Scientist: This site on UPF0102 protein AVO41_02975, from Piscirickettsiaceae, mixes glutamine-rich helix surface with greasy strand and loop residues. How does a nanobody satisfy both chemistries?

The target: MGWFSQRTGQHKERQAARWLKQQGVHIITRNYRCKGGEIDLIGQTQDKILVFFEVKHRQTSDQGHPAEALTPQKQQRLLHAAQRFVQQHPKYQCDPMRFDLLTFLGEQTTPDWWPAAFGGW

The starting nanobody: QVKLQESGGGLVQPGGSLRLSCASSVPVSSINLTGWYRQAPGKQRELVAGILSVGAKEYADSVKGRFTISRDDAKNTVFLQMNSLTTEDTAVYYCNALLRRDGILYKYWGQGTQVTVSS

Structure prediction before any mutation:
Amino acid sequence: MGWFSQRTGQHKERQAARWLKQQGVHIITRNYRCKGGEIDLIGQTQDKILVFFEVKHRQTSDQGHPAEALTPQKQQRLLHAAQRFVQQHPKYQCDPMRFDLLTFLGEQTTPDWWPAAFGGW
Amino acid sequence: QVKLQESGGGLVQPGGSLRLSCASSVPVSSINLTGWYRQAPGKQRELVAGILSVGAKEYADSVKGRFTISRDDAKNTVFLQMNSLTTEDTAVYYCNALLRRDGILYKYWGQGTQVTVSS
């Protein structure tokens, strides 16, 4: 996929980060990458829950639950990346963790927020 | 409240072996991820090995082929067998558990056990 698809994804991640800040989430980093995994957004709630966000964009609605598209392999990679992030940032060593999904439908600028949508491995 | 207690650390010569144990106050089969971390002087705490509730295992590259994580559900204990030890393995080893409650992964840590590899 060329230039426009990549720009659209970055736009939605920036929109998600902005929206999450309005919800009281402190955004720590975007587009975290490590060997074996990547995470779209990392933030922390006011009650100190470290949250790892996946951002998905859909052009039209579908009949399935958005979290059902996350394979066990993807979820394991997200856990791996989250653990590497915490290893590199020891101040979060003792904080509880949560894995959330944010979805944008079509041209919407406000995401649907699905807390704890995965991480039940 | 999950309580974790490590044992089995000590002084060992290079090339030797040690087996660490982590006893849990709750069934280890109910813990989503149990693992061993280590922290050498002047370094950050790092993952050594982990085992998921479903049995899948993960190892740090530096210990693959030398260390083995295992779980005994009847004893509520997770083990780390450490073979072919080198001085680079000297560290405090910590047991860690991640338990999911209401969608949140809570972390529990043991107090640590010292492993010293020295001539």

Colleague: Numbering runs sequentially along each chain, and mutations are always in the binder. Every structure and binding effect here is computed, not observed.

Scientist: Binder E58 hydrogen-bonds to target H80, and K107 to the backbone of target Y92, Q93 and D95. Good or bad for binding: E58L with K107H?

Colleague: Neither, by prediction, so the start remains the running best. L58 lies against target Q83, while H107 keeps the Q93 and D95 bonds. Gains and losses may cancel.

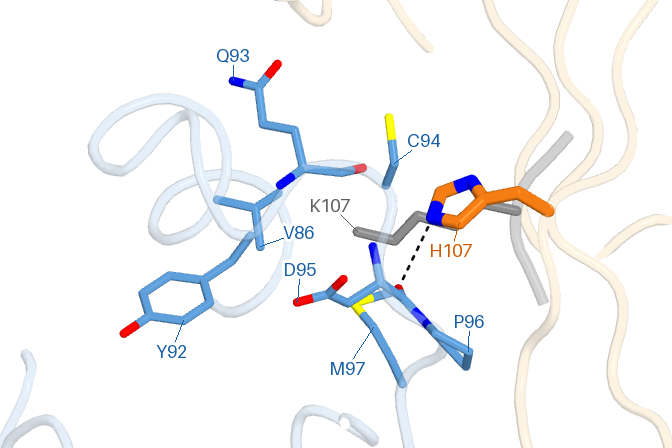
K107H near target Q93 and D95, with the old side chain gray, the new one orange and target residues blue. Dashes in these pictures mark polar contacts in a single prediction; the discussion ignores those that don't recur across predictions.

Scientist: Besides K107's bonds, binder R100 bonds to target A116's backbone, while D102 has no steady partner. How do R100I, D102S and K107P alter the interaction?

Colleague: It is predicted to be enhanced, and this becomes the running best. I100 meets target G119 and W121, P107 rests on C94 and D95, and S102 stays free. Nonpolar packing may outweigh the lost hydrogen bonds, though no single mutation can be credited.

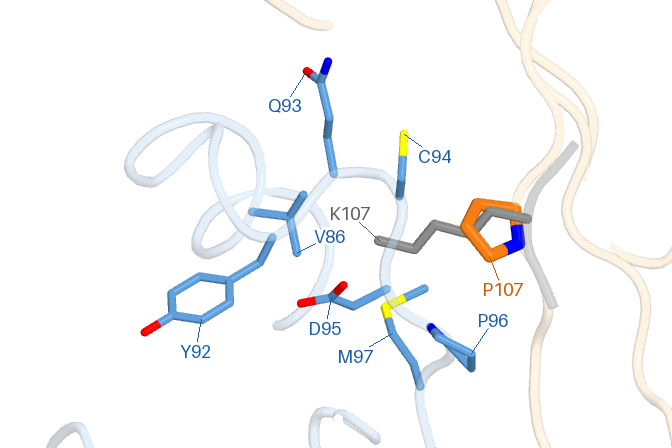
K107P near target C94 and D95.

Scientist: Binder L98 now touches target M97. I'm tempted to drop L98F. Would I miss a better binder?

Colleague: No, drop it; predicted binding declines. F98 still touches M97, but binder Q44 and L47 lose backbone bonds with target Q88 and Q87. The larger ring may shift the docking.

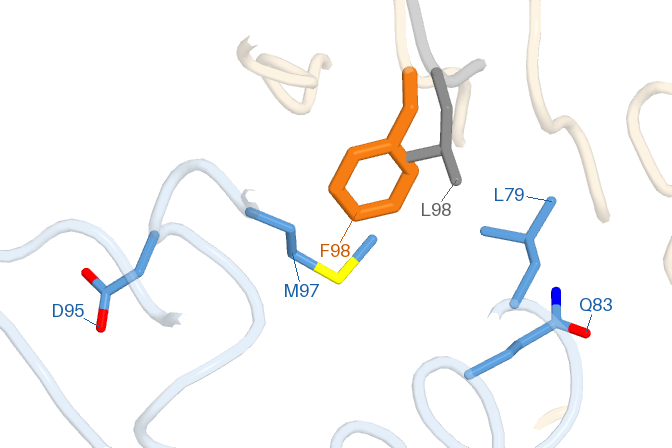
L98F near target M97.

Scientist: Binder L98 and L105 touch target M97, L105 also pairing backbones with it, and P107 touches C94 and D95. Statement: L98V, L105I and P107R would impair recognition. True?

Colleague: True, severely, in the prediction. No reliable pose emerges, so contacts cannot explain it. Two beta-branched side chains might fit poorly around M97.

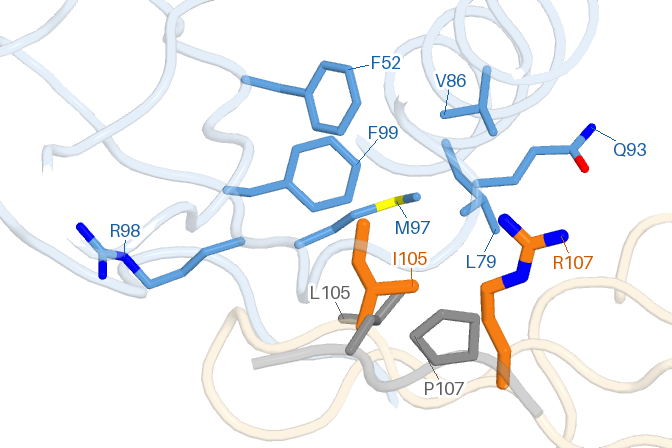
L105I and P107R near target M97 and Q93.

Scientist: Binder L33 contacts target L79 and Q83, L52 grazes Q76 and L79, and Y106 lies on P96. Would L33E, L52I and Y106L tighten or loosen the grip?

Colleague: Loosen it greatly, the model says. E33 adds a bond to target Q83, I52 remains peripheral, and L106 still meets P96. A charge beside greasy L79 could be costly, as could losing the aromatic ring.

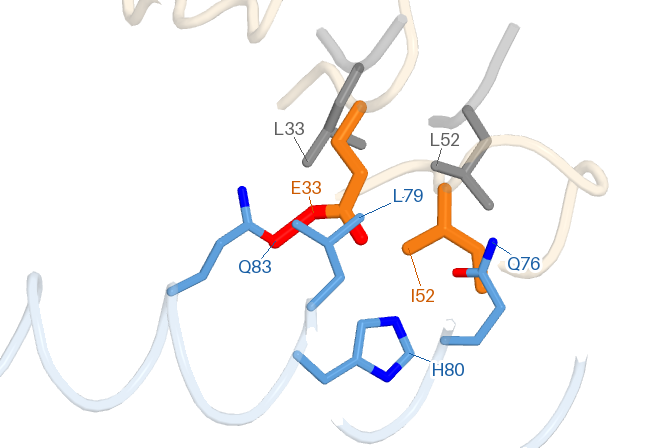
L33E and L52I near target Q76, L79 and Q83.

Scientist: Binder N32 brushes target W121, with L33 on L79 and Q83 and Y106 on P96. Does the N32W, L33S, Y106I variant retain less affinity than the running best?

Colleague: Yes, far less is predicted. There is no dependable pose to interpret, though serine would offer target L79 little to pack against.

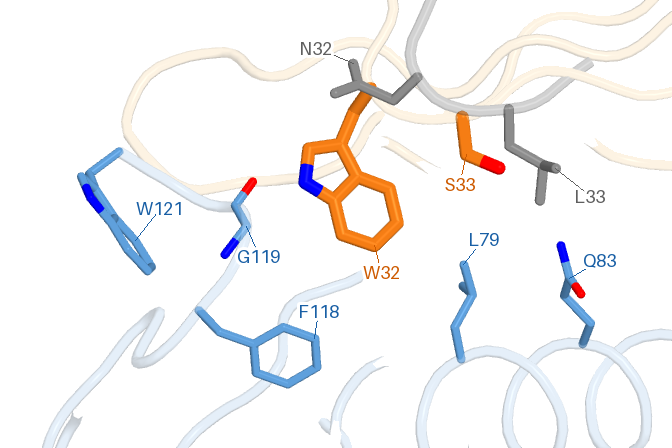
N32W and L33S near target L79, Q83 and W121.

Scientist: Binder L52 only skims the target, I104 touches target P96 and R98, and Y106 touches P96. Good or bad: L52G, I104Y and Y106L?

Colleague: Predicted to be very bad. G52 grazes target Q76, Y104 trades P96 for I49, and L106 stays on P96. Every replacement of Y106 so far accompanies a large decline, hinting that tyrosine matters.

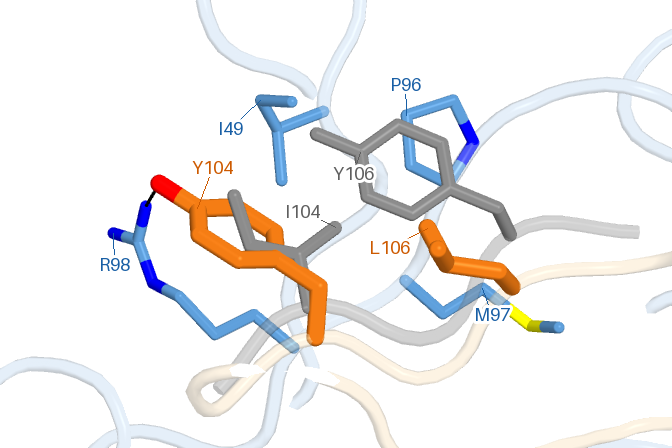
I104Y and Y106L near target I49, P96 and R98.

Scientist: Binder L105 sits against target M97 and W121, and P107 against C94 and D95. How do L105W and P107A alter the interaction?

Colleague: It is sharply diminished in the model. W105 reaches further, to target F99 and G119, but A107 leaves C94 and D95. The extra contacts may not repay crowding and the lost proline packing.

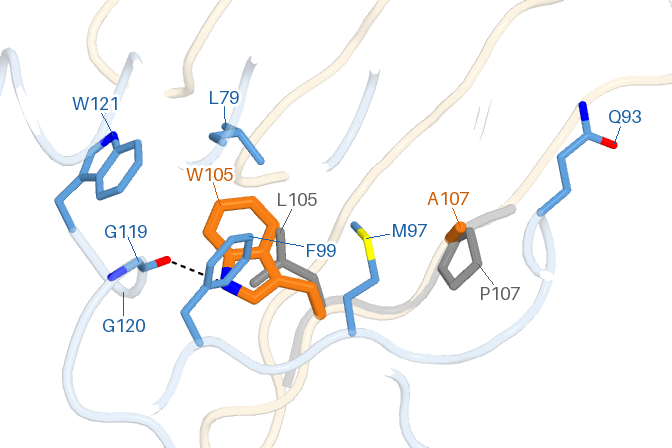
L105W and P107A near target F99, G119 and Q93.

Scientist: Binder E58 bonds to target H80, I100 touches G119 and W121, and I104 touches P96 and R98. Would skipping E58M, I100L and I104K mean missing a better binder?

Colleague: No, predicted binding falls steeply, with no trustworthy pose. Lysine near target R98 might be repelled, but that is conjecture.

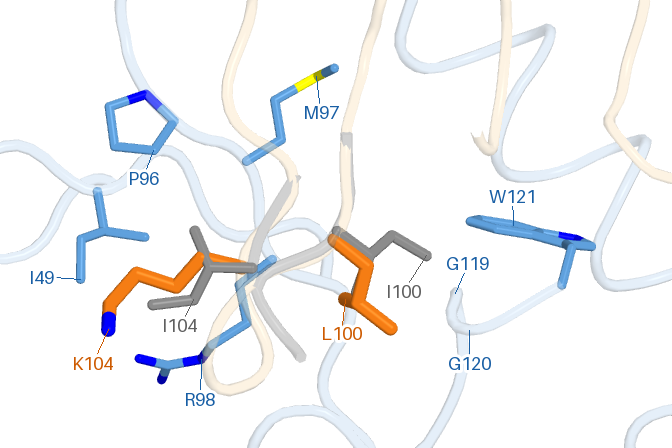
I104K and I100L near target R98 and W121.

Scientist: Binder L99 and R101 make no lasting target contact. Statement: L99R with R101E would impair recognition. True?

Colleague: Not true; predicted recognition improves, giving a new running best. Neither new residue contacts the target steadily, so the effect looks indirect, perhaps through the shape of CDR3. Binder L47 swaps its backbone bond to target Q87 for packing on Q83 and Q87, so that bond seems dispensable.

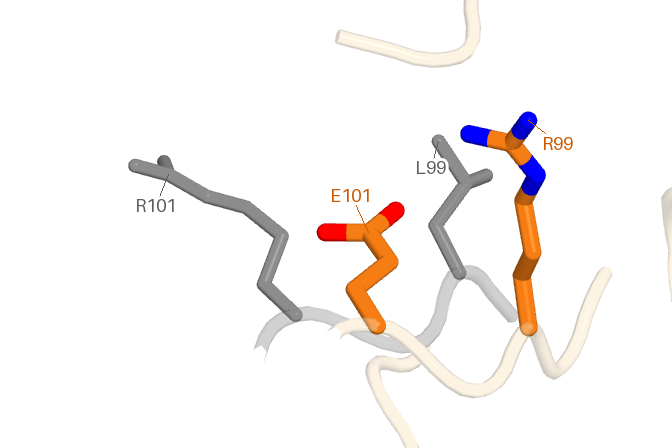
L99R and R101E, with no target residue close enough to draw.

Scientist: Binder L105 now nestles among target L79, M97 and F99. Would L105Y tighten or loosen the grip?

Colleague: Loosen it, by prediction. Y105 keeps the M97 backbone bond and reaches target G119 but leaves L79, while binder I100 loses W121. Leucine's size probably suits this hollow better.

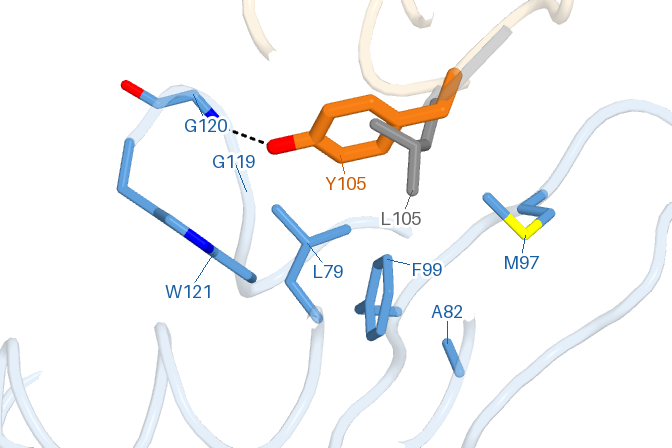
L105Y near target L79, M97 and F99.

Scientist: Binder N32 touches target L79, as L105 does. Does the N32R, L105K variant retain less affinity than the running best?

Colleague: Yes, much less, as computed. R32 moves to target W121, and K105 bonds to the G119 and G120 backbone but stops packing on L79 and M97. Binder L33 also loses L79 and Q83. Charges plausibly suit this greasy patch poorly.

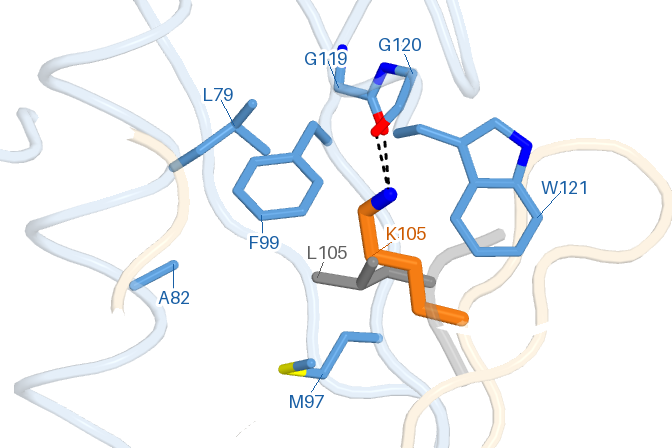
L105K near target M97, G119 and G120.

Scientist: Binder R99 has no steady target partner. Good or bad: R99I?

Colleague: Bad, the prediction says. I99 has no partner either, yet binder L47 and L52 lose packing on the target's helix. Arginine here may help indirectly, though contacts don't show how.

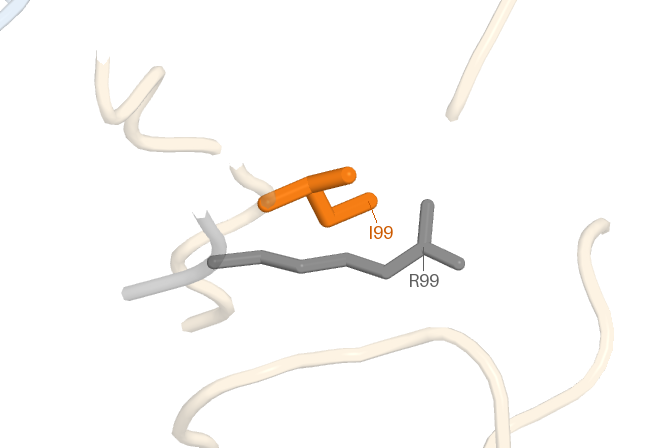
R99I, with no target residue near enough to draw.

Scientist: Binder L105 pairs backbones with target M97, and Y106 lies on P96. How do L105P and Y106F alter the interaction?

Colleague: It is predicted to be greatly diminished, with no convincing pose. Proline lacks an amide hydrogen and probably disrupts the backbone pairing, though Y106F may contribute.

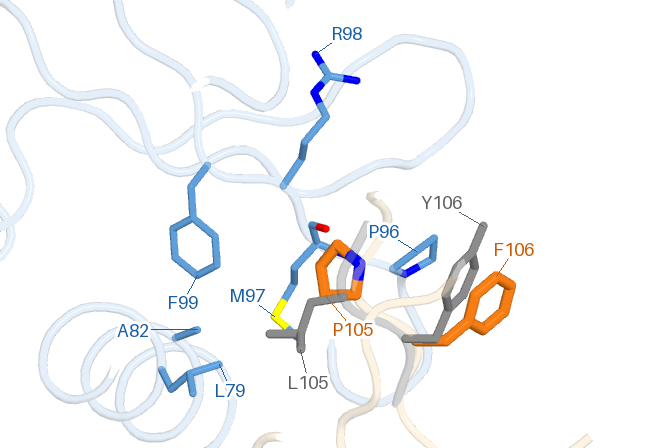
L105P and Y106F, laid onto the earlier design's pose, near target P96 and M97.

Scientist: Binder I100 touches target W121, E101 is free, and P107 touches C94 and D95. If I drop I100R, E101R and P107K, do I miss a better binder?

Colleague: No, modelled binding declines heavily. These restore the starting residues, and bonds to the target's A116, Y92 and D95 backbone return. That suggests those bonds are worth less than what I100, E101 and P107 provide together.

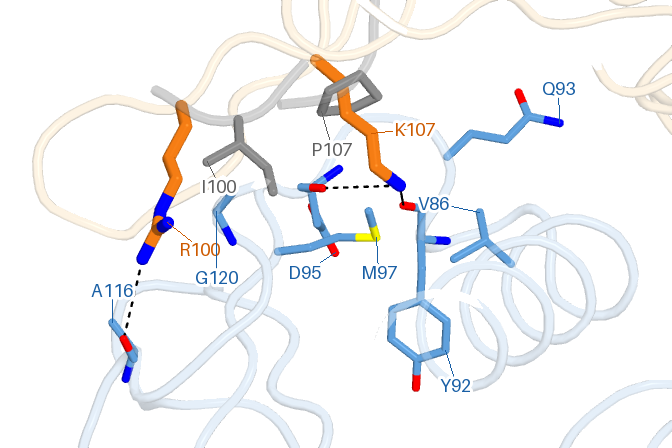
P107K and I100R near target Y92, D95 and A116.

Scientist: Binder L33 lies against target L79, H80 and Q83. Statement: L33H would impair recognition. True?

Colleague: Not true; recognition is predicted to improve, making this the running best. H33 keeps L79 and hydrogen-bonds to Q83, and binder Q44 and L47 regain their backbone bonds. E33 made the same Q83 bond in a much poorer variant, so histidine's advantage may be a flat ring that bonds while usually uncharged.

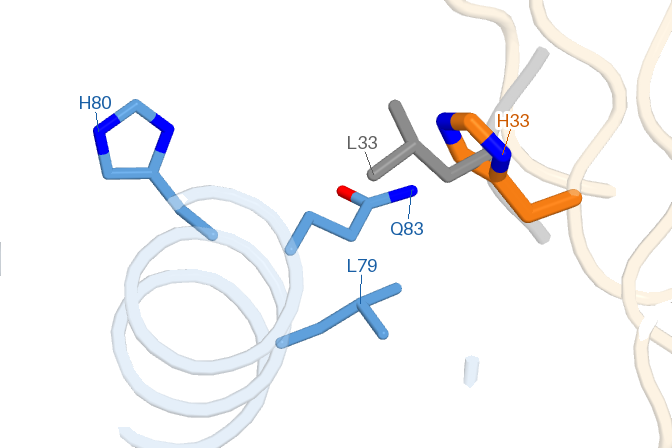
L33H near target L79, H80 and Q83.

Scientist: Which design is best overall?

Colleague: That last one, carrying L33H, L99R, R100I, R101E, D102S and K107P. It has a confident pose and is predicted to bind far better than the start.

Its sequence: QVKLQESGGGLVQPGGSLRLSCASSVPVSSINHTGWYRQAPGKQRELVAGILSVGAKEYADSVKGRFTISRDDAKNTVFLQMNSLTTEDTAVYYCNALRIESGILYPYWGQGTQVTVSS

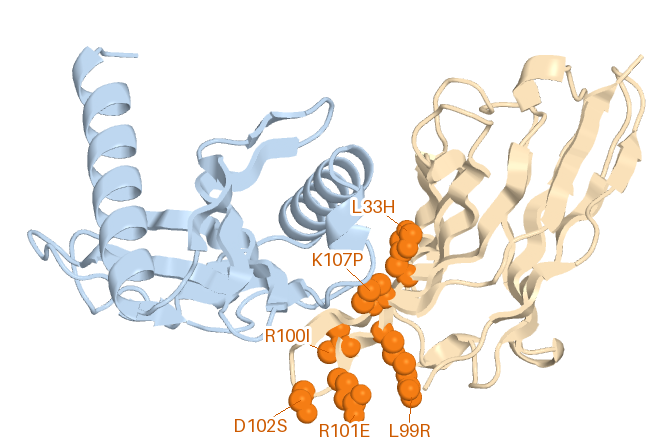
The final complex, target pale blue and binder pale orange, with side chains that differ from the start as orange spheres.

Scientist: So what does this target want?

Colleague: The predictions favor a largely nonpolar CDR3 face. Binder L105 pairs backbones with target M97, and L98 packs on the same residue; aromatic rings do worse at both. I100 covers target G119 and W121, I104 and Y106 flank P96, and P107 meets C94 and D95, though these preferences rest on combined mutations.

Along the target's helix, they favor histidine at binder position 33, between L79 and Q83, with E58 bonding to H80 but apparently replaceable. Away from the interface, they favor R99, paired with E101. They disfavor proline or charge at 105, and swapping snug packing for long basic side chains merely to add hydrogen bonds.